Substitutions in a minibinder against a Haemophilus parahaemolyticus DNA-binding protein

The target was a DNA-binding protein from Haemophilus parahaemolyticus.

Target sequence: MKKWLVTFLLFFSVSALGLESKIISENEVSAYLYHDVTVCGLVKQVKSTAKATYFNLGGIYPNQKVTFLIWAENRLPFLNKFGNLNMLQNKYLCAKGYVSEYKGKPQIVLTATDLLRFTK

Starting binder sequence: DQDDEADPQKKIDRLIQALYEKTGGKDSEEMQRRAREYEEALYAALDKGPEAFMELFERLKRELQ

Folding the sequences together gives this model.
């Protein structure tokens, strides 16, 4: 009578376990434009403005290899979870997301706090 | 300054995110091709000036709806 519900739940569990994000460094990001990956590296520069917070890896602006970007309207949950985001400069961070590009520079836009973490 | 161009950058980001969501949130070959085409065209239009950029942006936004 409820056997089909158990089968459905098992499918979801297996799918979730089989779809881990590929982990790459900031030096590899250019090869993954428009892919959903996890990028890990040392944050060389943090810049917080009225419009966004930028985490630059592999160099400081304009020479960074990739930017993790939090638009201002999404920032409050990150402040609640991580504290002062400027204190993440010189920390090793990982970001999961879709790699997009702006003016020749790869970026990952972070819309939820679970996408940003300290470990691989 | 990295923030000086944030307004067009945010518009491009939101459009690509909308495209990504419309394709089911997967990095398919189709998604990759369309995203590259949209970004290249918008980046080129931005270099021509704000009117060219906004005209293209609004057209692509309508296309995704």
């Amino acid at each position: 009578m409820k056997k089909w519900l158990v089968t459905f739940l098992l499918f979801f569990s297996v799918s979730a376990l089989g779809l881990e994000s590929k982990i790459i460094s900031e030096n590899e990001v250019s090869a993954y434009l428009y892919h959903d990956v996890t990028v890990c590296g040392l944050v060389k520069q943090v810049k917080s403005t009225a419009k966004a917070t930028y985490f630059n890896l592999g160099g400081i602006y304009p020479n960074q290899k990739v930017t993790f970007l939090i638009w201002a309207e999404n920032r409050l949950p990150f402040l609640n979870k991580f504290g002062n985001l400027n204190m993440l400069q010189n920390k090793y961070l990982c970001a999961k997301g879709y790699v997009s590009e702006y003016k020749g520079k790869p970026q990952i836009v972070l819309t939820a706090t679970d996408l940003l973490r300290f470990t691989k | 300054d990295q923030d000086d161009e944030a307004d067009p950058q945010k518009k491009i980001d939101r459009l690509i995110q909308a495209l990504y969501e419309k394709t089911g949130g997967k990095d398919s070959e189709e998604m990759q091709r369309r995203a590259r085409e949209y970004e290249e065209a918008l980046y080129a239009a931005l270099d021509k000036g704000p009117e060219a950029f906004m005209e293209l942006f609004e057209r692509l936004k309508r296309e995704l709806q």

All structures and binding effects here are computed estimates that only experiments could confirm.

Trial 1. Q2->M in the binder's N-terminal loop and A6->L in helix 1 were together predicted to weaken binding. Q2 had rested against target Y54 and Y61 and hydrogen-bonded to N56, while A6 had sat against target K51 and W71. The variant could not be placed reliably. Losing the amide or crowding position 6 could each have been responsible.

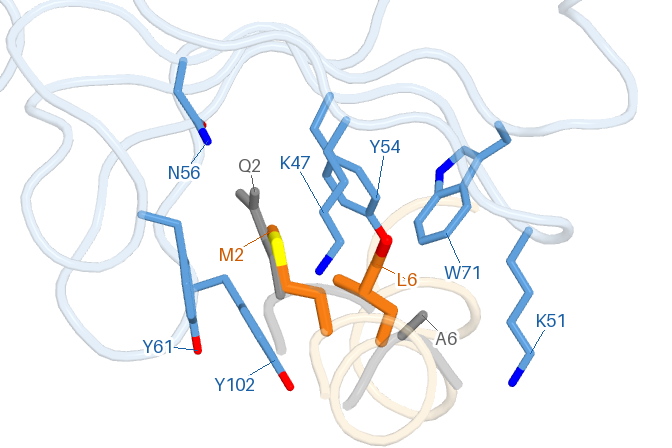
Q2->M and A6->L near target K51, Y54, N56, Y61 and W71, with old side chains gray, new ones orange and target residues blue. Only one of the repeated predictions is pictured each time, with dashes for its possible hydrogen bonds; the text follows the consensus of the predictions, so the two can differ.

Trial 2. With E5->D in helix 1, predicted binding was stronger, and this design became the current lead. The shorter acid kept the salt bridge to target K103 and the contact with Y102, but lost a backbone hydrogen bond to Y102 and the packing against K103. The contacts did not explain the gain.

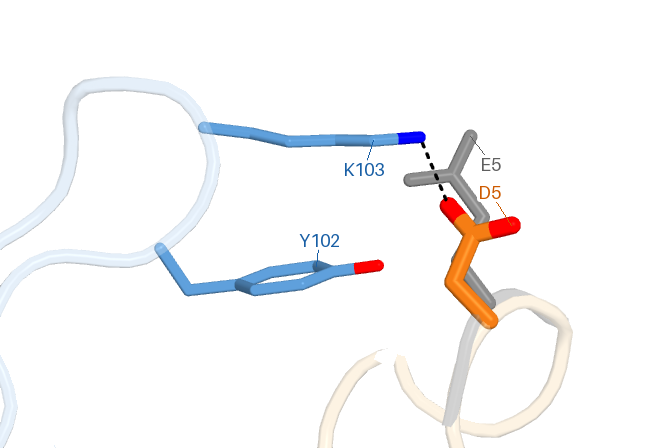
E5->D beside target Y102 and K103.

Trial 3. A6->I was predicted to weaken binding greatly. No dependable bound structure emerged, which suggested that the space beside target K51 and W71 suited alanine's methyl group better than a bulky, branched side chain.

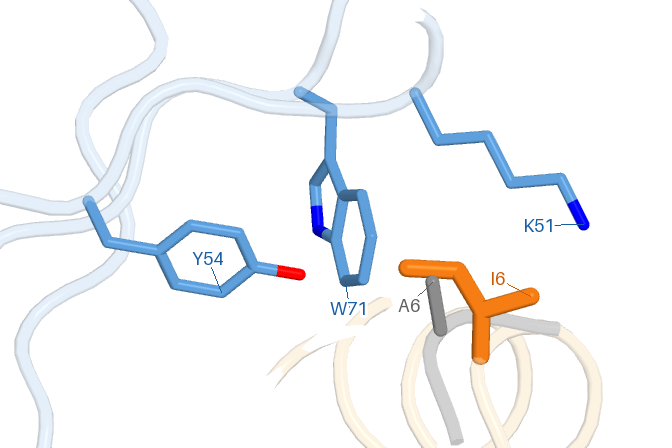
A6->I beside target K51, Y54 and W71.

Trial 4. Predicted binding was much weaker after A35->D in helix 2. Alanine had lain against target Y34, and the variant's position was uncertain. Pressing a carboxylate against an aromatic ring probably cost it water without supplying a charged partner.

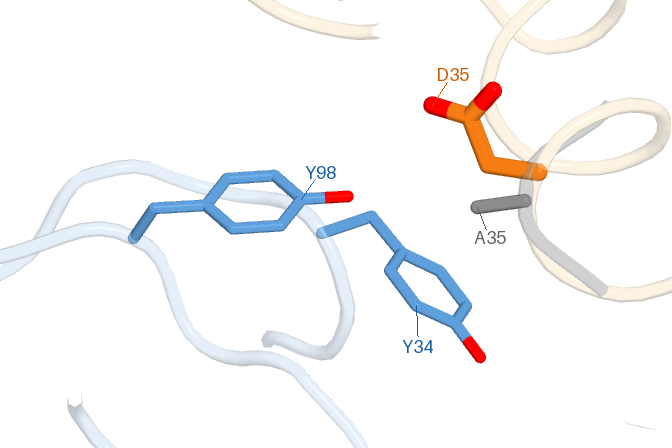
A35->D, overlaid on the earlier design's pose, near target Y34 and Y98.

Trial 5. D13->N in helix 1 left predicted binding far weaker. Aspartate had hydrogen-bonded to target W71 and touched V109. Asparagine is similar in size but neutral, with a donor replacing one acceptor oxygen. Without a reliable model of the complex, the cause remained unclear.

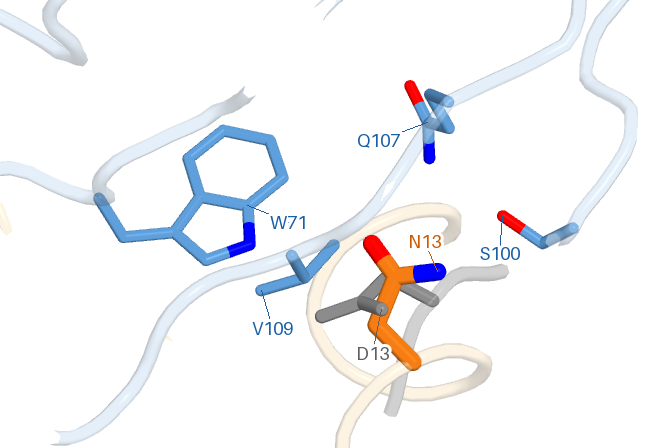
D13->N among target W71, S100, Q107 and V109.

Trial 6. The loop substitutions Q2->I and D3->S were predicted to weaken binding sharply. Q2 had hydrogen-bonded to target Y54 and N56, and D3 had hydrogen-bonded to target T49 and lain against K51. The variant had no trustworthy placement. Either change could have disturbed this polar network.

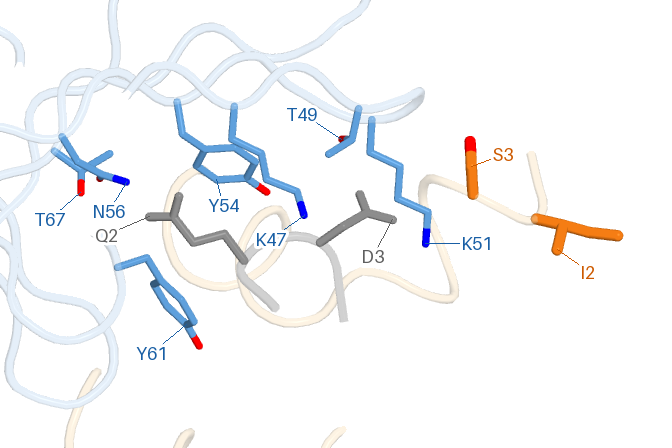
Q2->I and D3->S, overlaid on the earlier design's pose, near target T49, K51, Y54, N56 and Y61.

Trial 7. D5->N with E39->Q in helix 2 was predicted to strengthen binding greatly, and both entered the current lead. N5 lost the salt bridge to target K103 and only grazed Y102. Q39 kept the hydrogen bond to target Y34 without placing a negative charge near target E101. Relief of that repulsion was a plausible explanation, though the pair was not separated here and binder residues 1, 2 and 4 also gained backbone hydrogen bonds.

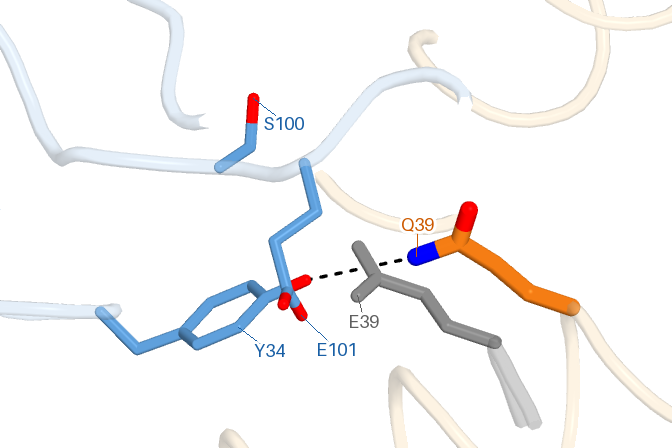
E39->Q beside target Y34, S100 and E101.

Trial 8. Predicted binding became much weaker with D13->Y and, in helix 2, R36->A. Tyrosine traded aspartate's hydrogen bonds to target W71 and Q107 for contact with S100 and V109. Alanine gave up arginine's salt bridge to target E101, and the new N-terminal backbone bonds disappeared too. Either substitution might have carried the cost.

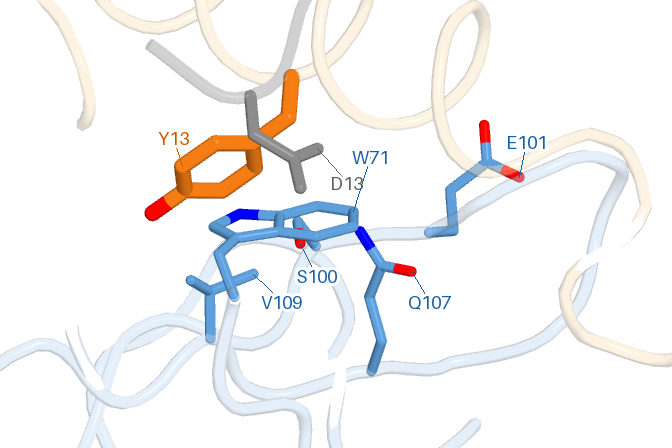
D13->Y among target W71, S100, Q107 and V109.

Trial 9. D13->S and D27->S, the latter in the loop between the helices, were predicted to strengthen binding and were both kept. S13 lost the hydrogen bonds to target W71 and Q107, so those evidently were not indispensable. D27 had made no lasting contact, whereas S27 hydrogen-bonded to the backbone of target L33 and Y34 and nestled against Y34 and H35. Binder I16 and Q17 also reached target Y34 and Y98, respectively. The loop's new attachment may have helped, but neither serine was tested alone.

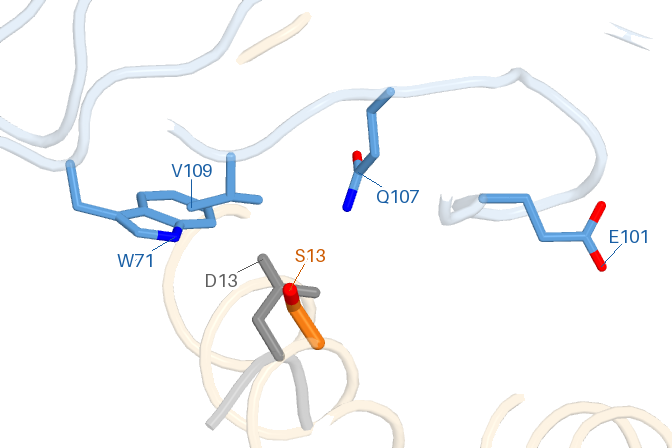
D13->S among target W71, E101, Q107 and V109.

Trial 10. D4->E at the start of helix 1 was predicted to weaken binding greatly. Neither acid held a persistent target contact, but binder D1 lost its salt bridge to target K47. Aspartate often stabilizes the start of a helix, so the longer side chain may have unsettled the adjoining loop.

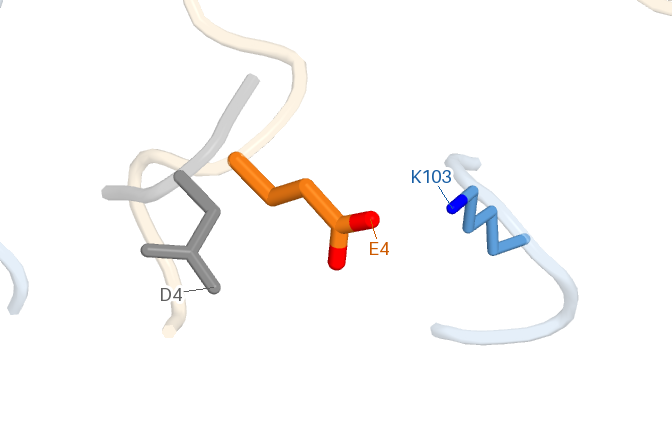
D4->E with target K103.

Trial 11. N5->D gave stronger predicted binding and became part of the current lead. Aspartate restored the salt bridge to target K103 and both hydrogen-bonded to and lay against Y102, while binder S13 gained a hydrogen bond to target Q107. This reversal suggested that E39->Q had driven the gain in trial 7, although the surrounding sequence had since changed.

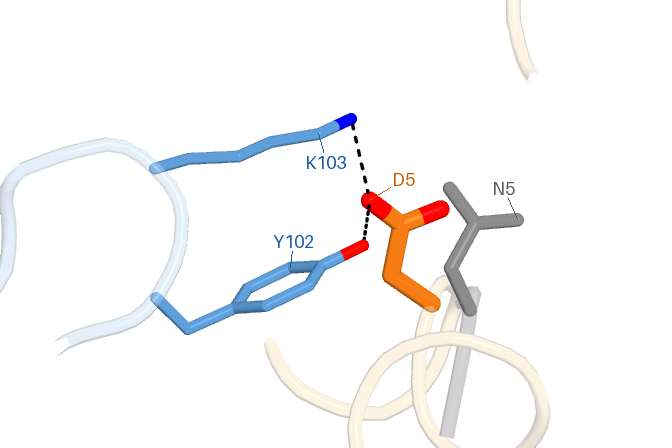
N5->D beside target Y102 and K103.

Trial 12. With A6->V and Y20->K, both in helix 1, predicted binding was far weaker. Valine added contact with target W71, but neighboring binder D7 lost its salt bridge to target K51. K20 formed a salt bridge to target D36 and still touched Y98, but lost tyrosine's contact with Y34. The new contacts apparently did not offset the losses, and neither substitution could be singled out.

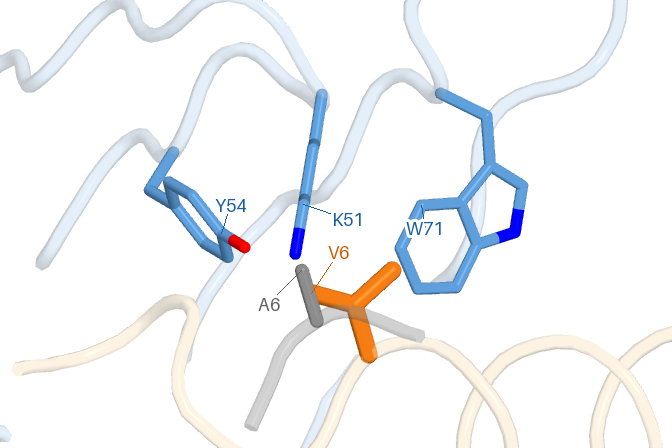
A6->V beside target K51, Y54 and W71.

Trial 13. S27->N was predicted to weaken binding. Asparagine stayed against target Y34 and H35 and hydrogen-bonded to H35, but the bonds to the backbone of L33 and Y34 vanished. Serine's small hydroxyl side chain probably let the loop approach that backbone more closely.

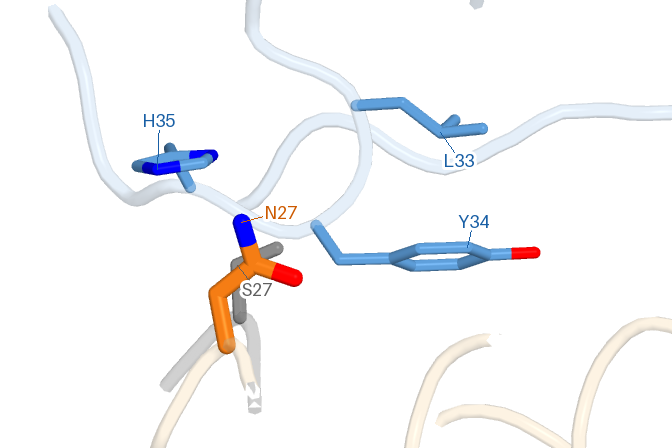
S27->N beside target L33, Y34 and H35.

Trial 14. Q2->W with R14->Q in helix 1 made predicted binding much weaker. Tryptophan spread across target Q45, K47, Y54 and Y61 but lost glutamine's hydrogen bonds to N56 and T67. Q14 lost the salt bridge to target E73, and binder D1 lost its own to target K47. The broader aromatic contact seemed insufficient to replace these polar interactions.

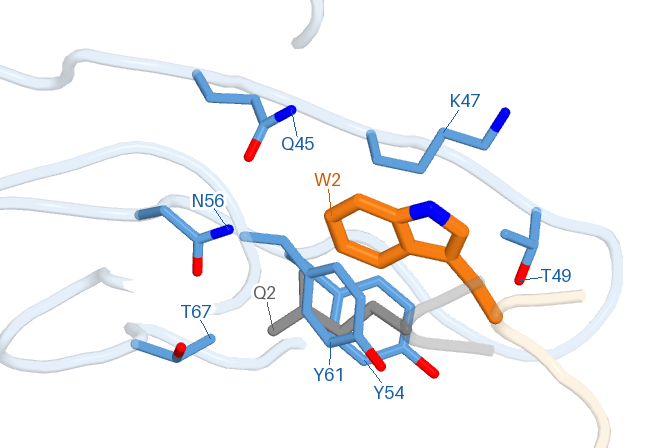
Q2->W among target Q45, K47, Y54, N56, Y61 and T67.

Trial 15. Q17->K in helix 1 and Q32->R in helix 2 were predicted to weaken binding greatly. Q17 had hydrogen-bonded to and rested against target Y98, whereas lysine merely brushed T111. R32 made fuller contact with target Y34 and H35, but binder I16 shifted from Y34 to Y98. Losing Q17's hold was a plausible, unisolated cause.

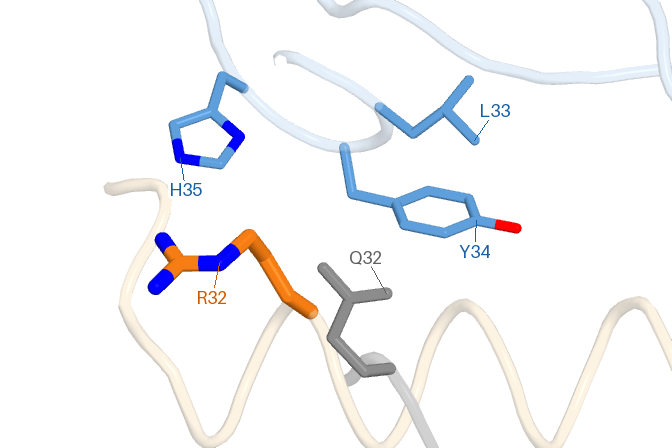
Q32->R beside target L33, Y34 and H35.

Trial 16. Predicted binding was weaker with Y20->F. The ring still met target Y34 and Y98, but binder D3, Q17 and S27 lost hydrogen bonds to the target. The missing hydroxyl had no listed hydrogen bond of its own to the target, so its effect may have been indirect.

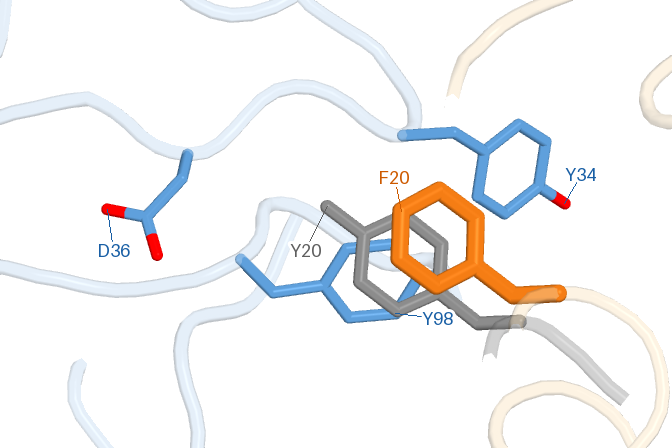
Y20->F beside target Y34, D36 and Y98.

Trial 17. Y20->M was predicted to weaken binding substantially. Methionine touched target Y98 but not Y34, and binder D3 and I12 lost contacts farther away. Alongside the phenylalanine and lysine variants, this suggested that an aromatic ring was best able to span the two target tyrosines.

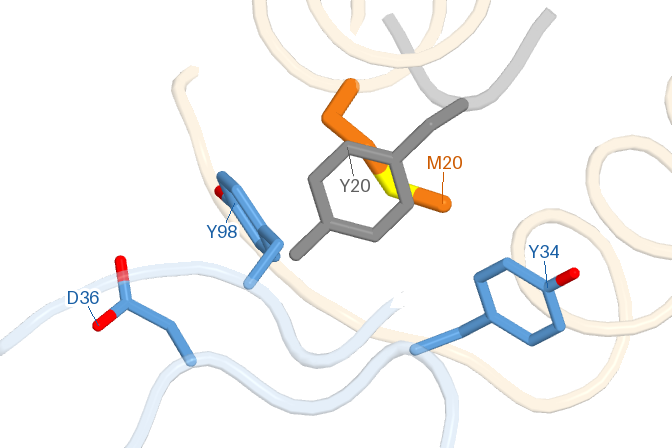
Y20->M beside target Y34, D36 and Y98.

The best design was the lead from trial 11, carrying E5->D, D13->S, D27->S and E39->Q relative to the start. Its predicted binding was much stronger than the starting design's, and its interface was modelled with confidence.

Final binder sequence: DQDDDADPQKKISRLIQALYEKTGGKSSEEMQRRAREYQEALYAALDKGPEAFMELFERLKRELQ

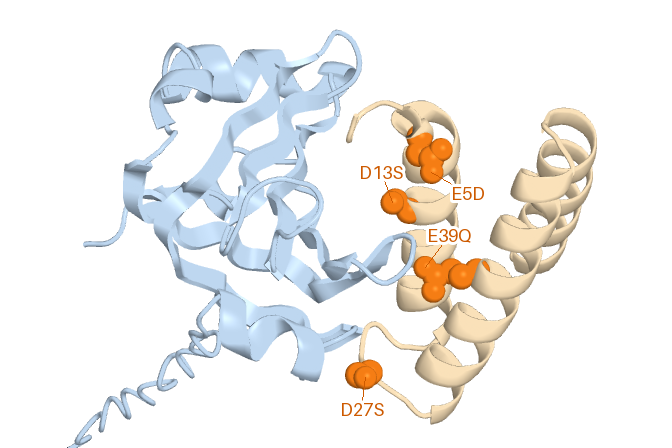
The final complex, with the target pale blue, the binder pale orange and side chains that differ from the start as orange spheres.

The predictions favored a binder that combined polar contacts with close packing against the target's aromatic residues. Binder D1, D5 and D7 paired with target K47, K103 and K51, respectively, and binder K10 and R14 with target E73. Q2 and D3 hydrogen-bonded across the target surface formed by T49, Y54, N56 and T67, while Q9 lay against target W71 and Y102. Around target Y34 and Y98, the favored binder residues were an aromatic Y20, a hydrogen-bonding Q17, a small nonpolar A35 and a serine at 27 that could reach the target backbone. Neutral glutamine appeared to suit position 39 beside target E101, and serine was accommodated at 13.

The predictions argued against bulk at binder position 6, an acid at 35, a longer acid at 4, asparagine at 13 or 27, and non-aromatic residues at 20. Hydrophobic replacements at position 2 also fared poorly, though always alongside another substitution. A new local contact was no guarantee of stronger predicted binding when established hydrogen bonds or salt bridges were lost with it.